Biochemist: The target is an Apea-like HEPN domain-containing protein from Burkholderiales, possibly just one domain: MQHATVTSSLTQQAFDFFFWFSRFEAALKEDGYLKNEQPNSVALPGWDQFVAKWAPHYHPSAHATLLISLAPARQMVGANKSLTWGATPVAPGASQLATVVAMLKTVRNNLFHGGKHGSADWDNPKRTGELLDAARPILDELAELAGPGFASDFQQIY

The starting minibinder is: SKESINKEVRIFLDALYTLVASDDFENILKNRVNSDEGYKDVMDNIKNWKKMLMELAKDADEEVRKELEKFFDEFFDLVQEVYRKEKKKKRQ

The two are predicted to dock like this:
């Protein structure tokens, strides 16, 4: 049963994605994937460590392939054949997992900016919905990649 | 339990503070609030986010709920400040 004051479907999708993205980051920290492992440093999720460990075992799903093709980047190259790959902050030669993670982060970063005006990526509610639909299942797929302990930590609702 | 709810809300809060402190967040926001209509859309979207997250936190400790309200007050202020700056640039 949903709350009586539930907003639009797109807003609900965005909230759902951000919620589970946040839980994924909490699971990263709980399972020892830390950006900085020095004692007394701020505990930040270690996406690079996760990618380094699991990239050799990762094969993109249909969802991940779709997200890559949707190219959630602030600068999208024209469709004319030669340049693919948006301006996602991904190193040249990056693994497929690194690319997918960068795309997920881009979707997360754009959620609070509304859907109708502003950057070209997020002007279109239909496109925003497509990005969220592709991105949300990938979080589950990555949690399963990292094993049942990680998946359990990710799925635990407090 | 209330401790479990408090922890979940604080995980969400930490993620929200990390997002708004990111290097590109203000620049992305500028692209969204460079018009009155875009500003309204962003403000409405943030209000909806606040509503949903306050409902999630309804059984959390008062201190935790106050921290969450404080975050959204600061977020509204940030959006308003960026909007005012963008309007000033257009007056040239």

How does it sit?

Structural biologist: Structures and outcomes here are all computed, not measured. Binder helices 1 and 3 cover a hydrophobic patch formed by the target's F15, F18, F19 and F112, while helix 2 lies against the target's H113 loop.

Biochemist: Binder T18, in helix 1, has no steady target contact. Tell me plainly whether T to N at position 18 helps or harms predicted binding.

Structural biologist: It helps, and becomes the best design so far. N18 hydrogen-bonds to target E25, probably because its amide reaches farther than threonine's hydroxyl.

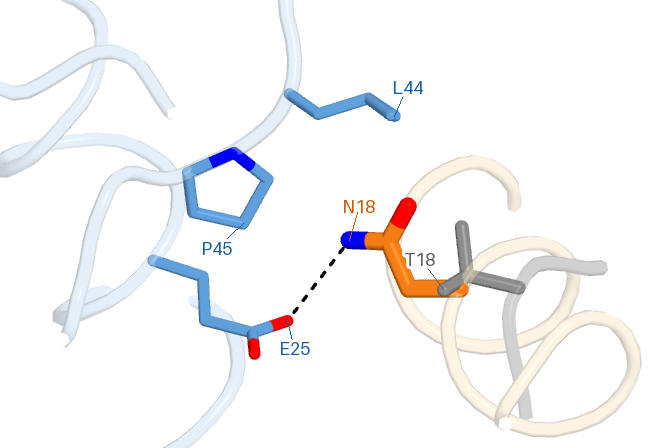
T to N at position 18 near target E25, L44 and P45, with the old side chain gray, the new orange and target residues blue. In every panel, a dashed line is a polar contact in that particular model; some don't hold up in repeat predictions, and the text doesn't count them.

Biochemist: Binder E8 touches target F19, and I28 touches target Q75 and H113. Should I expect E to A at 8 with I to V at 28 to leave binding intact?

Structural biologist: Expect it to change, much for the worse. No reliable pose emerges. Both side chains shrink, which may cost packing, but I can't separate their effects.

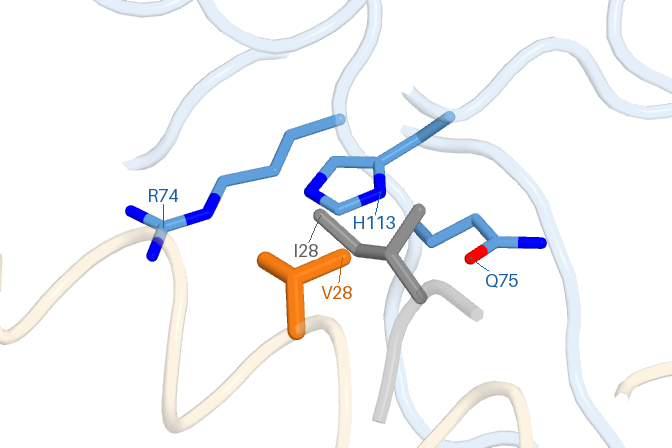
I to V at position 28, with target R74, Q75 and H113.

Biochemist: Binder D14 forms a salt bridge with target K29. What's the verdict on D to E at 14 with I to M at 28?

Structural biologist: Favorable: much stronger predicted binding, so both changes carry forward. E14 keeps the bridge, M28 rests on target H113, and binder F25 gains target N109 and F112. Longer, flexible side chains may let the helices settle better, though neither earns the credit alone.

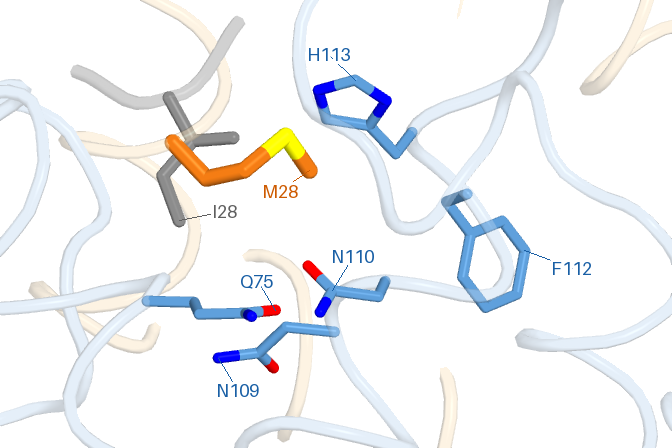
I to M at position 28, with target Q75, N109, F112 and H113.

Biochemist: Binder W49, in helix 3, sits against target A14, F15, F18, L111 and F112 and hydrogen-bonds to L111's backbone. Could W to F at 49, with E to M at 8 beside target F19, cost some grip?

Structural biologist: Yes, the predicted grip loosens greatly, with no dependable pose. Position 8 loses its charge and 49 its hydrogen-bond donor; either could matter.

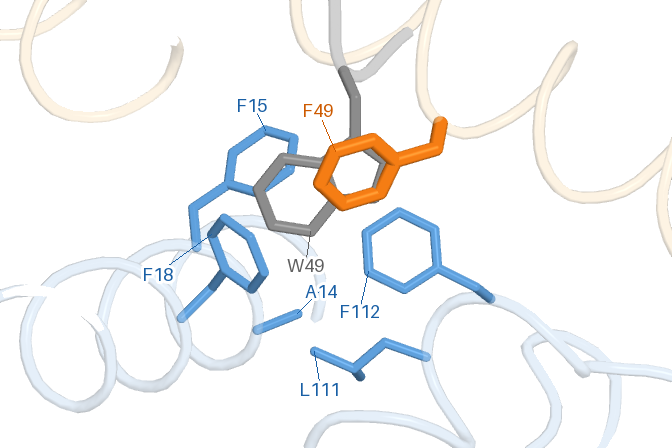
W to F at position 49, with target F15, F18, L111 and F112.

Biochemist: Does E to S at position 8 alone, replacing that F19 contact, help or harm?

Structural biologist: It harms predicted binding badly. S8 finds no steady partner, and binder E14 and N18 lose their bonds to target K29 and E25. Glutamate's length and charge may hold helix 1 in place, which would fit the alanine and methionine variants too.

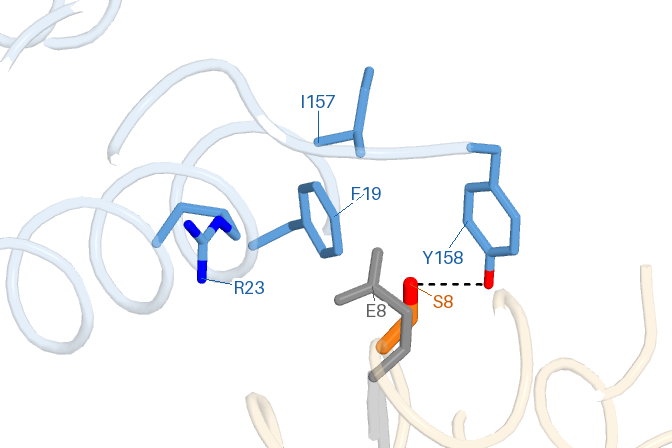
E to S at position 8, with target F19, R23, I157 and Y158.

Biochemist: Binder S4 touches target Y158, and L53 touches target F15. Should I expect S to Y at 4 with L to R at 53 to change binding?

Structural biologist: Yes, the prediction is far worse and the placement uncertain. I suspect arginine's charge against the hydrophobic patch, but tyrosine's bulk could contribute.

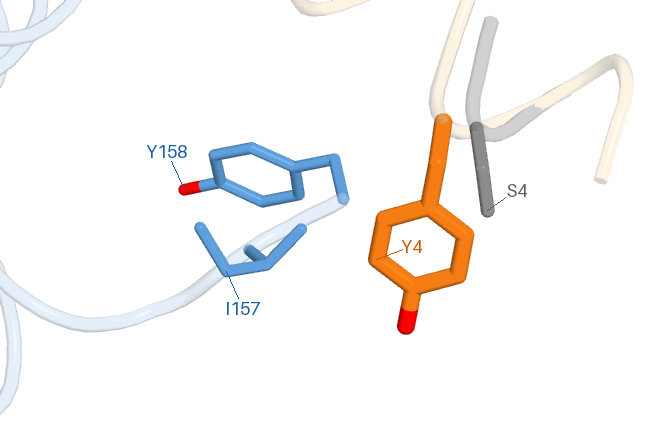
S to Y at position 4, overlaid on the earlier design's pose, with target I157 and Y158.

Biochemist: Binder I11 contacts target S22, R23, A26 and Y158, and W49 covers the aromatic patch. What's the verdict on I to L at 11 with W to P at 49?

Structural biologist: Unfavorable: much weaker predicted binding, without a trustworthy pose. Proline removes the aromatic ring and may distort helix 3, although leucine's share is unknown.

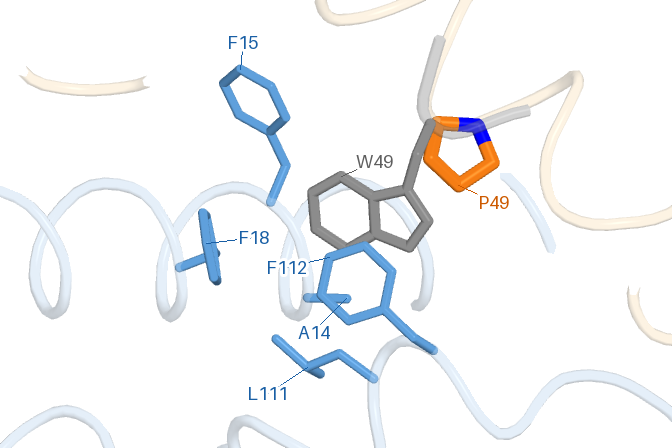
W to P at position 49, overlaid on the earlier design's pose, with target F15, F18 and F112.

Biochemist: Binder A15 lies against target F18 and S22. Could A to G at 15, with W to F at 49 on that same patch, cost grip?

Structural biologist: No, the predicted grip tightens, making this the best design so far. G15 only grazes the target, while F49 keeps target F15, F18 and F112. Binder N18 gains a hydrogen bond to target K29, and D23 a salt bridge to target K35. Smaller residues may permit closer seating, though neither is isolated. Phenylalanine is evidently acceptable here, which points toward M8 in the earlier pairing.

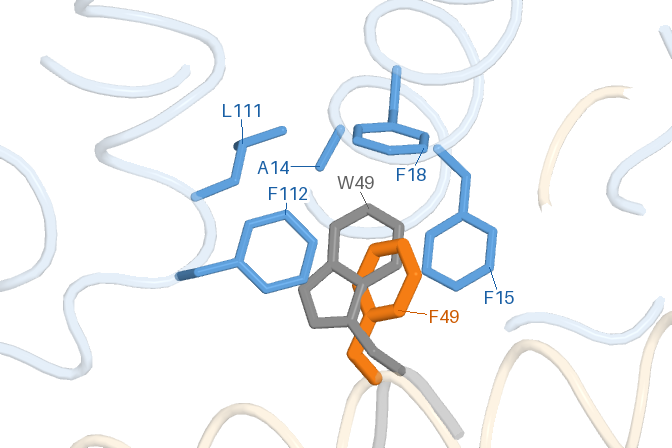
W to F at position 49, with target A14, F15, F18, L111 and F112.

Biochemist: Binder S4 now lacks a steady contact. Does S to Q at 4 help or harm predicted binding?

Structural biologist: Neither, really. Q4 just brushes target I157, probably too peripheral to matter. We keep serine.

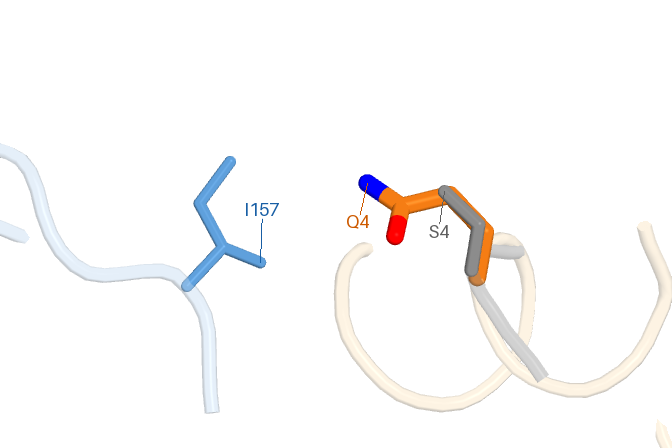
S to Q at position 4, with target I157.

Biochemist: Binder K87, in helix 4, has no target partner. Should I expect K to L at 87 to leave binding intact?

Structural biologist: Intact, by prediction. Leucine is also out of the target's reach, and lysine stays.

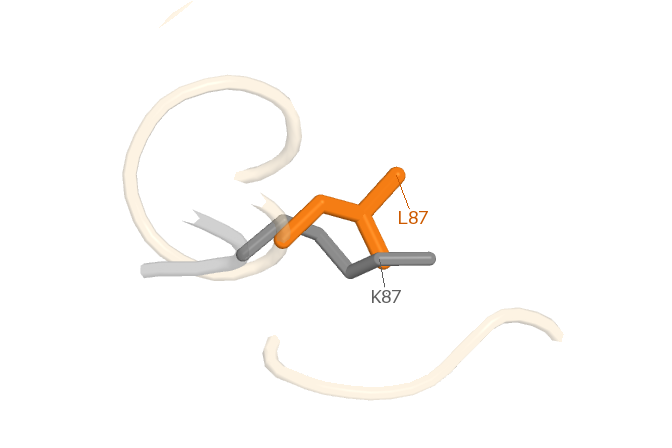
K to L at position 87, with no target residue close enough to draw.

Biochemist: Binder E55, in helix 3, makes no lasting contact. What's the verdict on E to D at 55?

Structural biologist: Indifferent: no real predicted change, so it isn't kept. Aspartate retains the charge and likewise finds no partner.

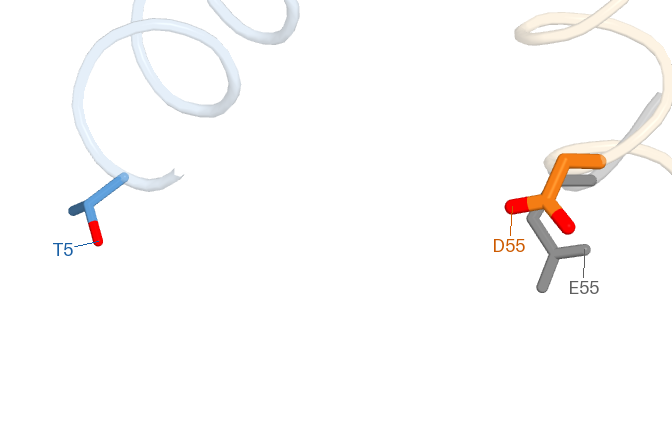
E to D at position 55, with target T5.

Biochemist: Binder N48 and L56, in helix 3, have no steady contacts either. Could N to E at 48 with L to F at 56 cost grip?

Structural biologist: Yes, the modelled grip loosens. E48 hydrogen-bonds to target T11 and F56 meets target F15, but binder I11, F25 and D41 lose target F19, F112 and G114, respectively. The additions may nudge the binder out of its better fit.

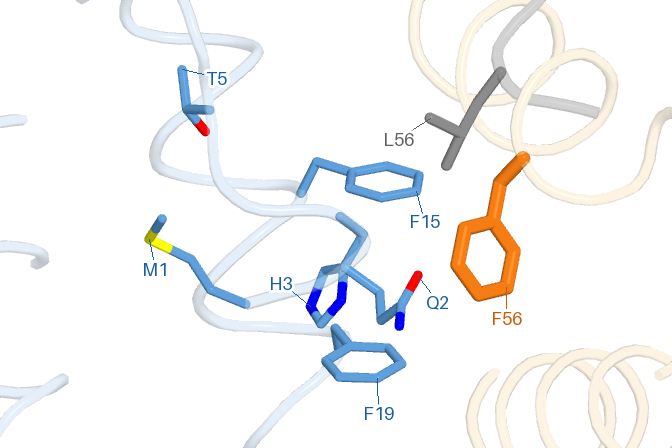
L to F at position 56, with target F15, F19 and nearby N-terminal residues.

Biochemist: Binder M52 touches target T11 and F15. Does M to P at 52, with E to D at the noncontacting 55, help or harm predicted binding?

Structural biologist: Neither, and we keep neither. P52 retains both contacts. Proline usually strains a helix, and the contacts don't fully explain this tolerance.

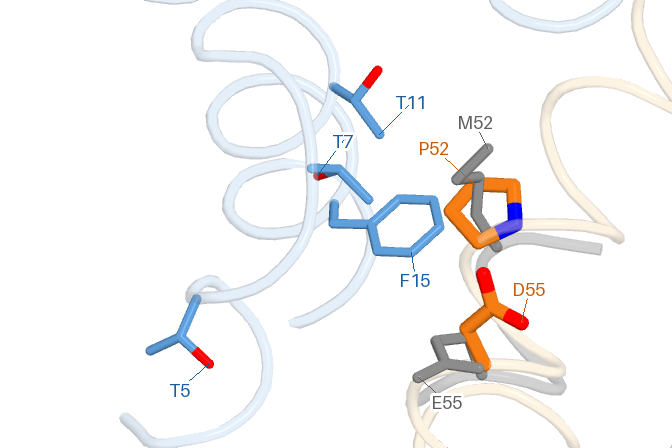
M to P at 52 and E to D at 55, with target T5, T7, T11 and F15.

Biochemist: Binder N18 hydrogen-bonds to target E25 and K29 and touches P45; loop residue K58 has no partner. Should I expect N to F at 18 with K to T at 58 to change binding?

Structural biologist: Expect it to stay intact, so the best design so far stands. The ring lies on target E25, A26, K29, L44 and P45, while T58 remains uninvolved. Packing plausibly compensates for the lost hydrogen bonds.

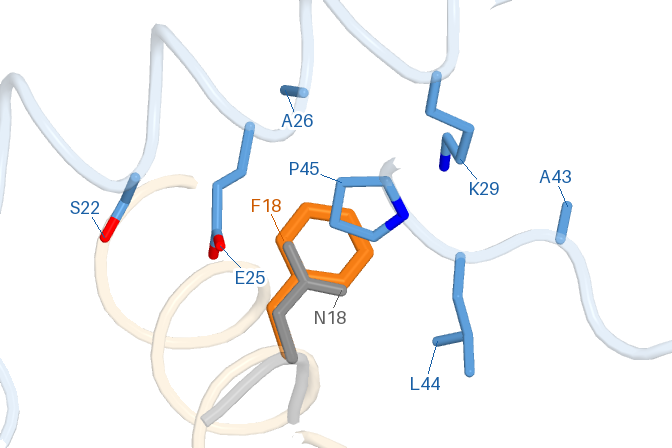
N to F at position 18, with target E25, A26, K29, L44 and P45.

Biochemist: Binder F12 contacts target F15, F18 and F19; R91 has no steady contact. What's the verdict on F to L at 12 with R to K at 91?

Structural biologist: Unfavorable: weaker predicted binding. L12 keeps the same neighbors but probably fills that aromatic patch less well. K91 still has no partner, making it the less likely cause.

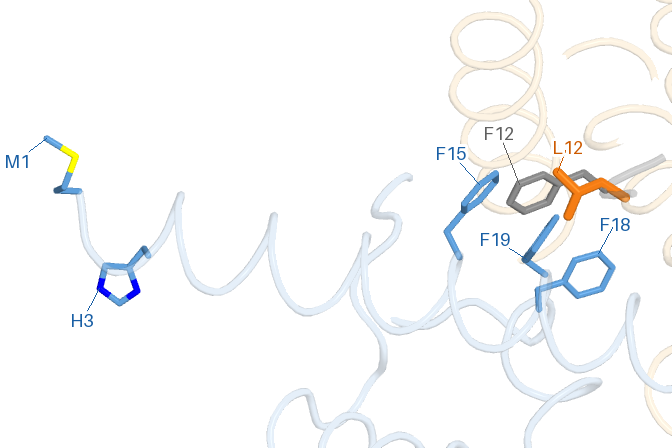
F to L at position 12, with target F15, F18 and F19.

Biochemist: Binder L16 rests on target F18 and F112. Could L to A at 16 cost grip?

Structural biologist: Yes, the predicted grip loosens sharply, and no convincing pose remains. Alanine probably leaves a cavity in the middle of the interface.

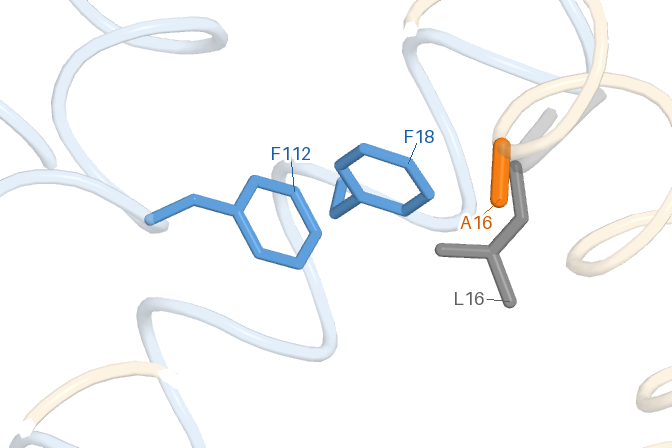
L to A at position 16, with target F18 and F112.

Biochemist: Which design comes out best overall?

Structural biologist: The one carrying E14, G15, N18, M28 and F49, with a confidently modelled interface and far better predicted binding than the start: SKESINKEVRIFLEGLYNLVASDDFENMLKNRVNSDEGYKDVMDNIKNFKKMLMELAKDADEEVRKELEKFFDEFFDLVQEVYRKEKKKKRQ

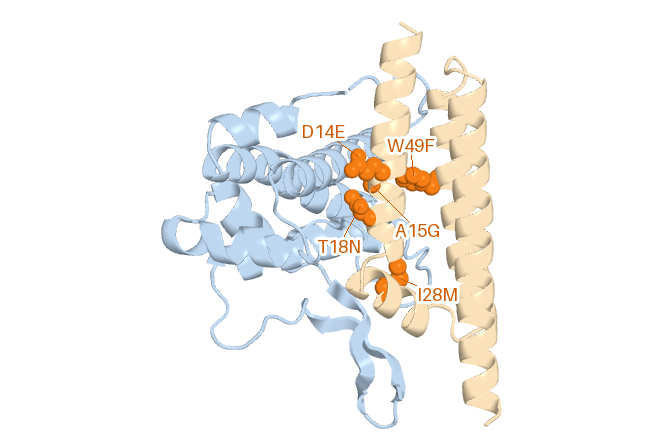
The final complex, with the target pale blue, the binder pale orange and side chains differing from the start as orange spheres.

Biochemist: So what does this target want from a binder?

Structural biologist: The predictions favor large hydrophobic side chains over the target's F15, F18, F19 and F112, supplied by binder F12, L16, F49 and L53, with a small residue at 15. Around that core, they favor glutamate at 8, an acid at 14 for target K29, an amide or aromatic ring at 18 near target E25, and methionine at 28 against target H113. Several of these preferences rest on paired changes.

They argue against replacing E8 or shrinking L16 and, less certainly, against shrinking F12, proline at 49, charge at 53, or E48 and F56 together. Extra contacts at the edge aren't worth disturbing the core.